A phenylalanine on a loop of the target, an anti-anti-sigma factor from Kushneria, sits at the heart of this binding site, with a histidine beside it and a second loop and a helix nearby. The binder is an antibody Fv, and residues are numbered sequentially along each chain rather than by an antibody scheme.

Target sequence: MSKALYSDDVVSLEAREGALYLKGAPGFHNASDLATSGIQWLQGFDGSQVSFNLCGVSRTSSATISVLLEWLRAAQFKKLEVDRITLSDSMRELIEMAELGDVFPAHETSFASAEEA

Starting binder: VH: QVQLQQSGPRLVRPSQTLSLTCAISGDSITKDYNAWSWIRQSPSRGLEWLGRTFYLLIFFNDYAVSVKSRITVNPDTSRNQFTLQLNSVTPEDTALYYCARDLDPSSGSPYTAFKYWGQGTLVTVSS VL: QSALTQPASVSGSPGQSITISCTGTSSDIGGYNSVNWYQQHPDKAPKVLLYEVSKRPSGVSSRFSGSKSGNTASLTISGLQAEDQADYHCSSDDDYDNEVFGGGTKLTVL

Predicted starting complex, target first:
Amino acid sequence: MSKALYSDDVVSLEAREGALYLKGAPGFHNASDLATSGIQWLQGFDGSQVSFNLCGVSRTSSATISVLLEWLRAAQFKKLEVDRITLSDSMRELIEMAELGDVFPAHETSFASAEEA
Amino acid sequence: QVQLQQSGPRLVRPSQTLSLTCAISGDSITKDYNAWSWIRQSPSRGLEWLGRTFYLLIFFNDYAVSVKSRITVNPDTSRNQFTLQLNSVTPEDTALYYCARDLDPSSGSPYTAFKYWGQGTLVTVSS
Amino acid sequence: QSALTQPASVSGSPGQSITISCTGTSSDIGGYNSVNWYQQHPDKAPKVLLYEVSKRPSGVSSRFSGSKSGNTASLTISGLQAEDQADYHCSSDDDYDNEVFGGGTKLTVL
């Protein structure tokens, strides 16, 4: 069962079966709302394991990295295990440029096309 | 109330680094989700967005593809300012350089629009 | 050069309406409702005139209006006045969360 958490003209965030699905064009100006909406869902989540799926992200924005970091900190605080992080190919260069490759769990992070979810 | 004051040299030699500073008053560079940009203007290319820095837990930078191999935007929280460094300049980098900040977050817009501008600094790259 | 295409110049007489176009691609104007228009008088920094295609900041006259269709945005100035003589720039967000500008249009009031 999926639950819509946030949407605007360019982006949507949904929760489904222990995972957050971010799609569209997250960017600088909607990052705060995306971060907050995901954090609120994580705080209320009753399971032990979560995943973050960003395969459907079409915009290459460093602000999307900031959203993901906020979710990772919230999961860590609640002691949730992060099972998988799936990122779009568009985010690969941003993570390398921001020198954040070591921040993301190496074995849990992959880069995939929009339809892998 | 937000004001941006620019400083830096107006003449730079080819192959050197162009360096400009934008001092912020009336707001903080560490205010979440405010972006601080550099924009330049030349007769041949009009206005050109170069890049930005913004703060969320750490500072992030976004750079225009055309300059991303040569540009650095550095925030300085202790002086509430940010700098532009553009390496390996050529005469084509001669332009009027502006710093700028986006609309206030209260605008509700999910898009970039530059409300606050510095006074501009004309930089000439010449031998 | 510029990512968005604007006419180099337009002109009109006082009281007339004029339109300035701004054409991009599906990766900028076509993909986002993010078109801005800036007015720039000589020796001044640009001033945002419209944002989000058609929204006016407080203090901007209702004589300025904006629209877009597909990959082309338009600024319309009705009731042209002498002080409208300026350069006009369009901009848009793009697929890289960058901002791209048009080449600028010089408006002459005859």

At the start, heavy-chain A35, R52 and F54 surround that phenylalanine, target F28. CDR-H2 also lies along the target helix running from S62 to R73, while light-chain aspartates pair with target R59. All structures here are predicted, and every verdict on binding is computed from them rather than measured.

What happens when the starting binder takes heavy-chain N34I+L56R?

Result: Predicted affinity increases greatly, and this design becomes the running best. In CDR-H2, L56 rests against target S66, whereas R56 reaches target E70 and forms a salt bridge. Heavy-chain Y33 also gains hydrogen bonds to target S66 and E70. Position 34 in CDR-H1 only grazes target F28 with either side chain, so the new charge pair is the likelier cause, though neither swap is tested alone.

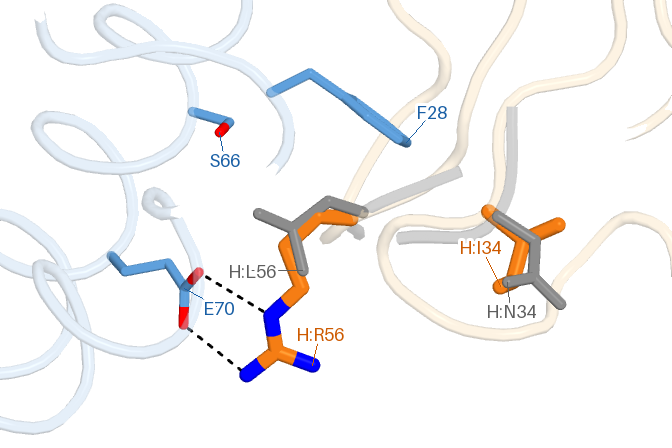
Heavy-chain N34I+L56R near target F28, S66 and E70, with old side chains gray, new ones orange and target residues blue. Throughout, dashed lines are the polar contacts of just the one model drawn; a bond that most other predictions lack is treated as absent in the text.

How does heavy-chain F54Q + light-chain D94Q compare with the running best?

Result: It underperforms badly in silico. The CDR-H2 ring of F54 lies against target F28 and A63, while D94 in CDR-L3 just brushes target R59. The new design cannot be placed reliably on the target, so its contacts are unknown. A polar glutamine is plausibly a poor substitute for a ring between two nonpolar side chains.

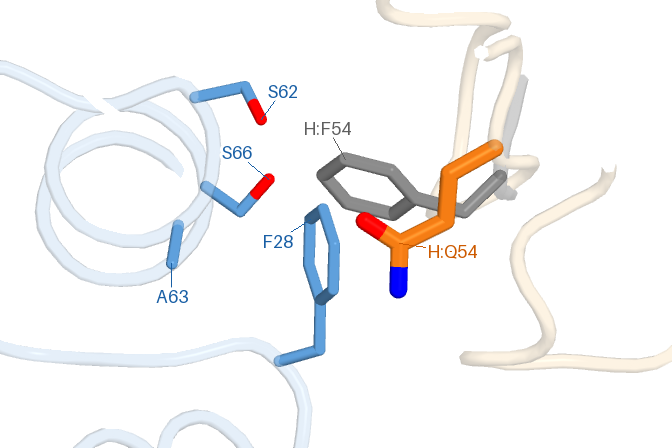
Heavy-chain F54Q, with target F28, S62, A63 and S66.

What does heavy-chain Y33P+S107H do?

Result: The pair is expected to help, and both swaps are carried forward. In CDR-H1, Y33 contacts target A31 and S32 and hydrogen-bonds to S66 and E70; proline gives these up and merely skims target F28. Heavy-chain R56 now settles against target A31 and S66, no longer packing against E70 but keeping the salt bridge. Removing the tyrosine may make room for the arginine. Position 107 in CDR-H3 has no lasting target contact before or after.

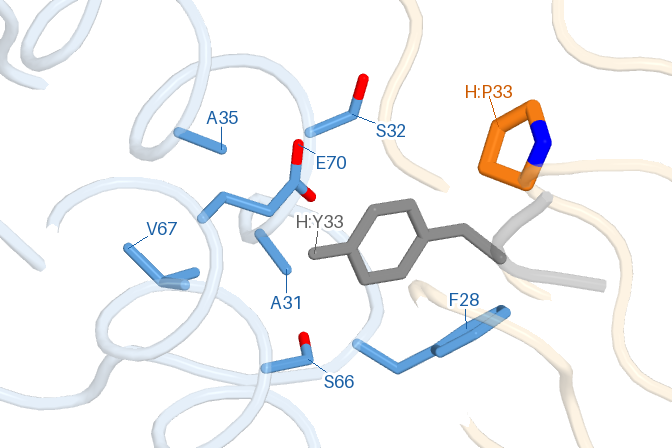
Heavy-chain Y33P among target F28, A31, S32, S66 and E70.

How does CDR-L3 respond to light-chain D95H+D97Q?

Result: Predicted affinity decreases sharply. Light-chain D97 forms a salt bridge with target R59 and hydrogen bonds with target S61 and the F28 backbone; of these bonds, glutamine keeps only the one to S61. Light-chain H95 retains the backbone bond to target T60 and adds contacts with S58 and S90, but the binder shifts and CDR-H2 loses packing against target L69 and R73. The additions apparently cannot replace a well-placed negative charge.

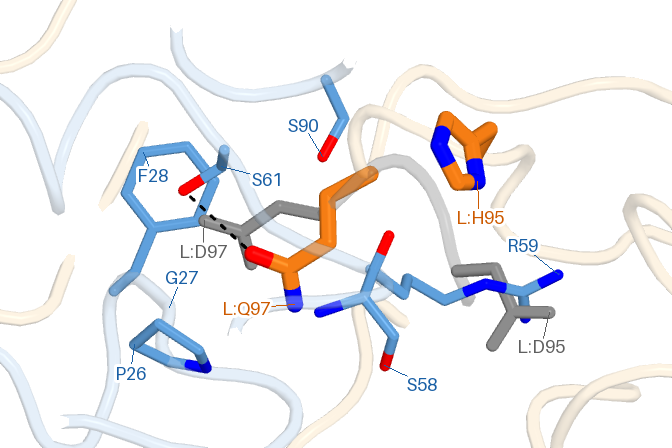
Light-chain D95H+D97Q, with target F28, S58, R59, S61 and S90.

What follows from two valines, heavy-chain A35V+R52V?

Result: This design underperforms the running best in silico. Both positions, in CDR-H1 and CDR-H2, still touch target F28, and heavy-chain D62 and D102 gain contacts. However, heavy-chain L57 and I58 come away from target L69, and I58 from target L100 too. Reshaping the pocket around the phenylalanine may cost nonpolar packing farther along the site.

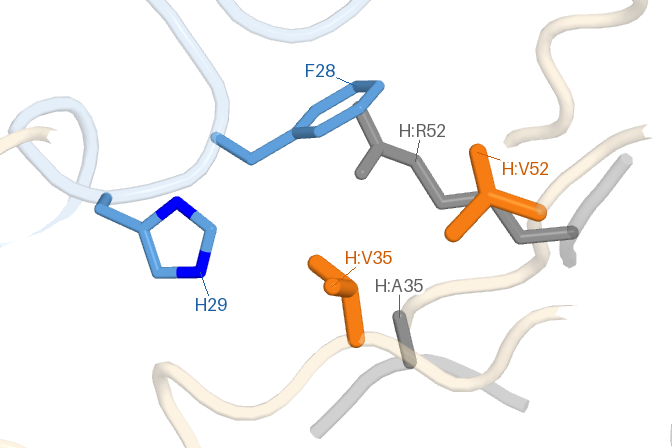
Heavy-chain A35V+R52V beside target F28 and H29.

How does heavy-chain R56F+T112F fare?

Result: The swaps are predicted to be very harmful, and no dependable model of the complex emerges. In the running best, heavy-chain R56 pairs with target E70, and T112 in CDR-H3 hydrogen-bonds to target H29. A phenylalanine side chain offers neither a charge nor a hydroxyl, so either loss could be responsible.

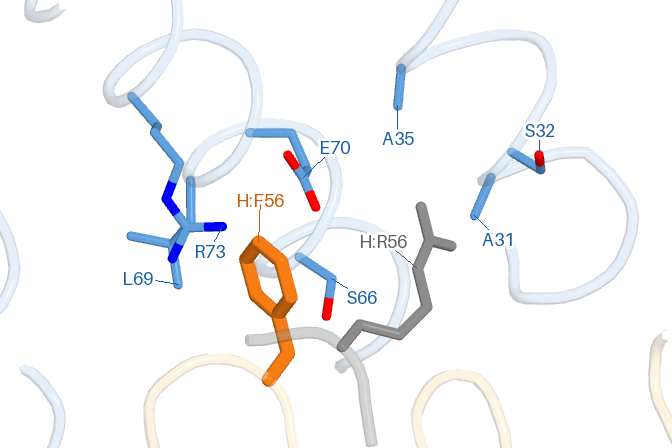
Heavy-chain R56F, with target A31, S66, E70 and their neighbours.

What is the effect of light-chain G31E+Y32L in CDR-L1?

Result: It is expected to hurt considerably. Light-chain Y32 lies against target V10 and R59, which leucine scarcely reaches, and E31 loses the glycine's faint touch on target V10. Hydrogen bonds from light-chain N33 to target D9 and from light-chain D97 to target S61 also disappear. The broad tyrosine ring probably covers this edge of the site better than a branched chain.

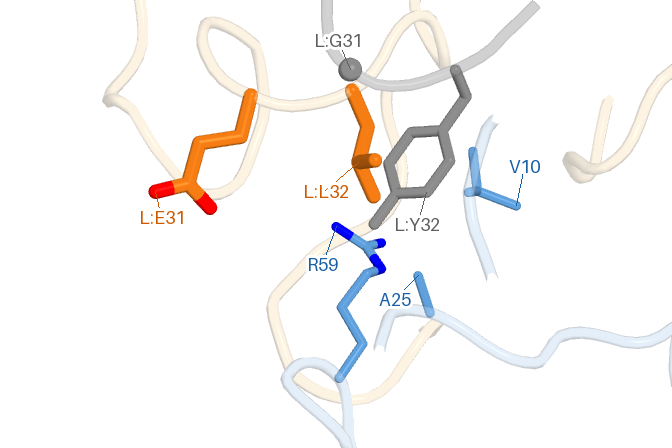
Light-chain G31E+Y32L near target V10, A25 and R59.

Where does heavy-chain Y111N + light-chain D94E rank?

Result: It underperforms by a wide margin in silico, and its placement on the target is uncertain. Beforehand, Y111 in CDR-H3 leans on target H29, and the backbone of light-chain D94 hydrogen-bonds to target R59. Asparagine may be too small to cover the histidine, although the longer acid at light-chain 94 cannot be cleared of blame.

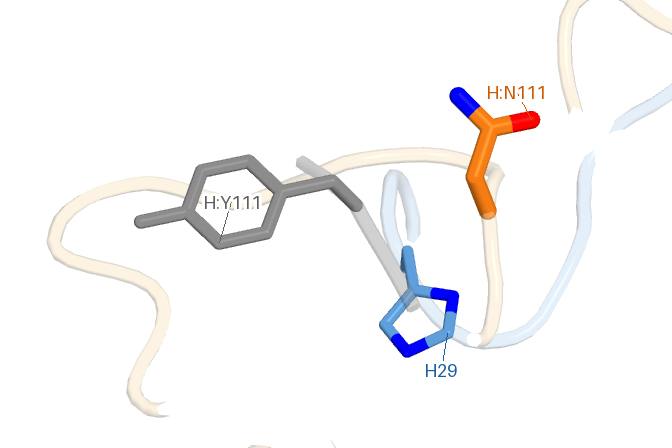
Heavy-chain Y111N beside target H29.

What comes of heavy-chain L57R + light-chain Y32W?

Result: Predicted affinity decreases steeply. In CDR-H2, L57 lies across target L69, E70 and R73. Arginine gains a salt bridge to target E70, but loses L69 and brings its positive charge close to R73. Light-chain W32 keeps target R59 and trades V10 for A25, while heavy-chain I58 loses target L69 and L100. An extra salt bridge seems a poor bargain when it comes with repulsion and lost packing.

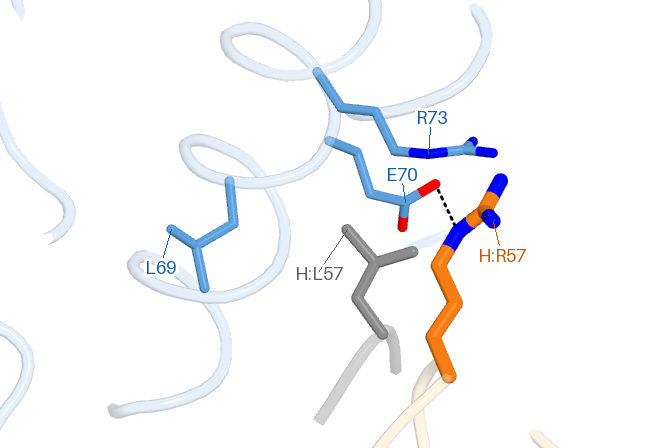
Heavy-chain L57R, with target L69, E70 and R73.

How does the binder take to heavy-chain G108E + light-chain D94G?

Result: This combination is predicted to be strongly harmful. G108 in CDR-H3 lightly touches target D33, and light-chain D94 bonds through its backbone to target R59; neither replacement holds a stable contact. The backbone bond from heavy-chain P110 to target H29 goes too. Removing or adding a glycine changes the shapes a loop can adopt, which may explain these losses.

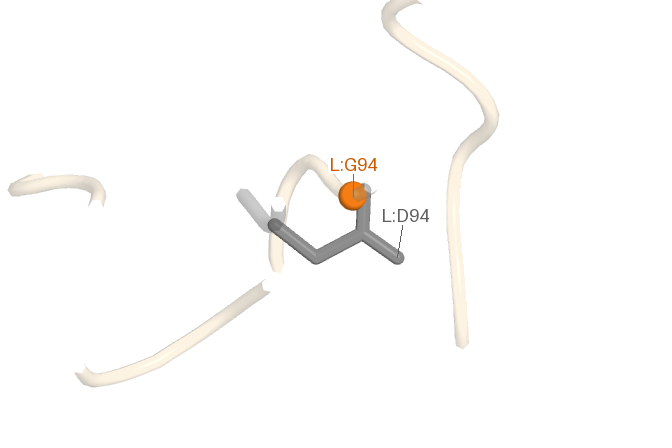
Light-chain D94G, with no target residue close enough to be drawn.

What does CDR-H3 make of heavy-chain D102I+P110S?

Result: The design outperforms the running best in silico and takes its place. Heavy-chain D102 hardly meets target F28, whereas isoleucine sets a nonpolar surface against the ring. Like the proline, heavy-chain S110 contacts target H29, but it bonds backbone to backbone and also touches F28. Heavy-chain R56 adds a hydrogen bond to target S32 and packing against E70. Fuller enclosure of the phenylalanine is a reasonable explanation, and both swaps may contribute.

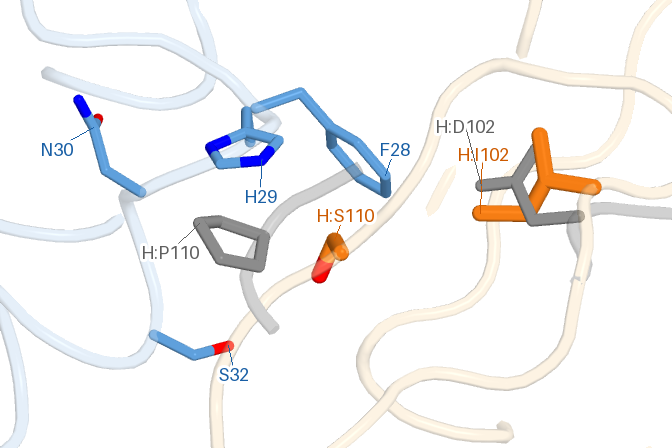
Heavy-chain D102I+P110S, with target F28, H29, N30 and S32.

What changes with heavy-chain R56P+S110R?

Result: A large decrease in predicted affinity follows. Heavy-chain P56 only skims target S66 and E70, losing the arginine's salt bridge and hydrogen bonds. Heavy-chain R110 finds a salt bridge with target D9 and still bonds to H29, but gives up the backbone pairing and the contact with F28. The new charge pair evidently does not offset what is lost.

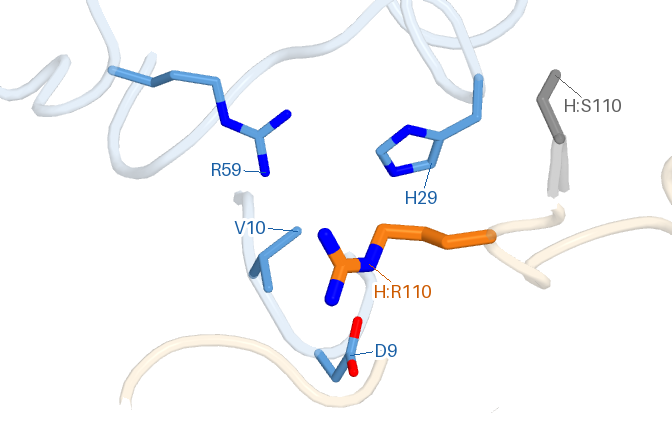
Heavy-chain S110R near target D9, V10, H29 and R59, with the old binder laid onto the new pose.

How does heavy-chain R56L + light-chain N33K perform?

Result: The swaps are expected to hurt severely, and they yield no trustworthy bound structure. Leucine cannot reproduce the bonds from heavy-chain R56 to target S32, S66 and E70. In CDR-L1, N33 hydrogen-bonds to target D9; lysine could in principle pair with that acid, but may fit poorly. The starting binder docks with leucine at heavy-chain 56, so the lysine may share responsibility.

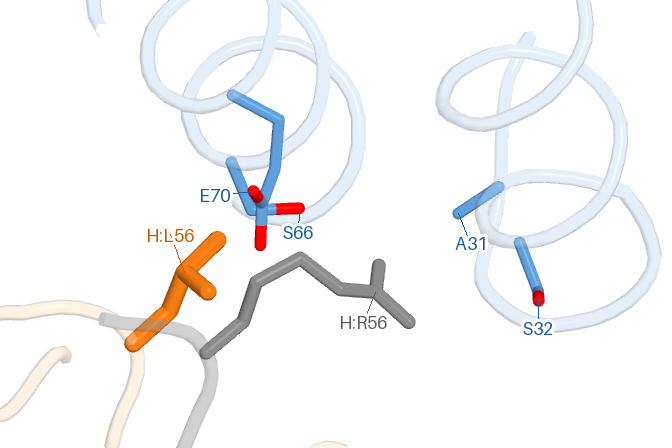
Heavy-chain R56L, with target A31, S32, S66 and E70.

What about heavy-chain F54S+S110I?

Result: In silico, it greatly underperforms the running best. Heavy-chain S54 loses the ring's contact with target A63 and scarcely reaches F28. Heavy-chain I110 stays against target F28 but lets go of H29. Heavy-chain R52 also leaves target F28, while heavy-chain R56 moves onto it and away from target A31 and S32. This suggests a pocket rearranging after losing a wall.

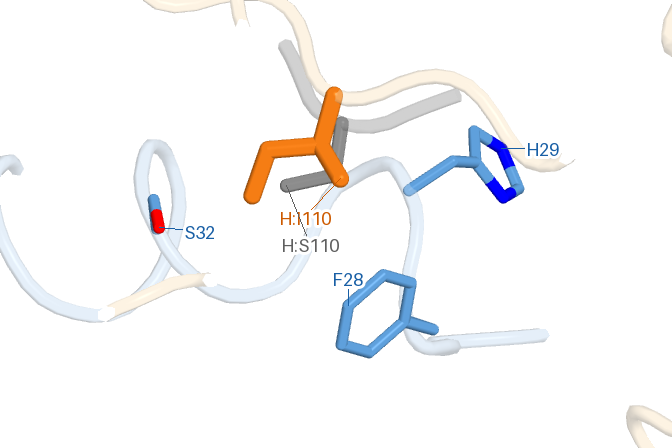
Heavy-chain S110I beside target F28, H29 and S32.

How does heavy-chain I34G+R56E turn out?

Result: It is predicted to be highly harmful. Heavy-chain E56 still touches target S32 and S66, but puts a negative charge near E70, presumably turning attraction into repulsion. Heavy-chain G34 loses a marginal contact with target F28 and may loosen CDR-H1. Elsewhere, heavy-chain I58 parts from target L69 and L100, and heavy-chain S110 from target F28.

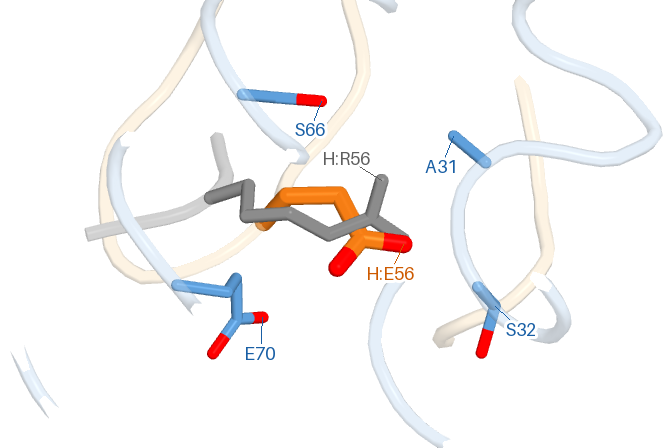
Heavy-chain R56E, with target A31, S32, S66 and E70.

The best design overall carries heavy-chain Y33P+N34I+L56R+D102I+S107H+P110S with an unchanged light chain. It far outperforms the start in silico, and its interface is modelled with confidence.

Final binder: VH: QVQLQQSGPRLVRPSQTLSLTCAISGDSITKDPIAWSWIRQSPSRGLEWLGRTFYRLIFFNDYAVSVKSRITVNPDTSRNQFTLQLNSVTPEDTALYYCARILDPSHGSSYTAFKYWGQGTLVTVSS VL: QSALTQPASVSGSPGQSITISCTGTSSDIGGYNSVNWYQQHPDKAPKVLLYEVSKRPSGVSSRFSGSKSGNTASLTISGLQAEDQADYHCSSDDDYDNEVFGGGTKLTVL

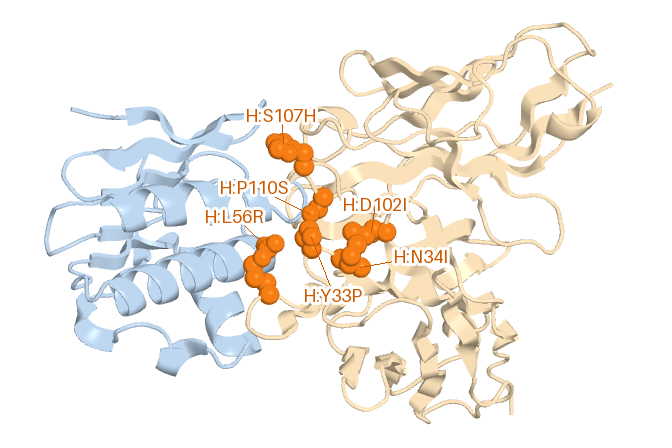
The whole final complex, with the target pale blue, the binder pale orange and side chains that differ from the start as orange spheres.

The predictions favor a binder that encloses target F28, using an aromatic ring at heavy-chain 54, a nonpolar side chain at 102, and the original A35 and R52. Beside them, a small serine at heavy-chain 110 pairs its backbone with that of target H29. Along the helix, they favor arginine at heavy-chain 56 facing target E70, with nonpolar heavy-chain L57, I58 and F60 covering the patch formed by target L69 and L100. On the light chain, they favor acidic D93 and D97 and the ring of Y32 around target R59, with N33 bonding to target D9.

Because the swaps come in pairs, these single-position preferences are inferences. The predictions argue against a neutral or acidic residue at heavy-chain 56, a positive charge at heavy-chain 57 near target R73, smaller polar replacements for heavy-chain F54 or Y111, bulky side chains at heavy-chain 110, and disturbing the CDR-L3 aspartates. They also discourage adding a salt bridge at the expense of existing packing and backbone hydrogen bonds.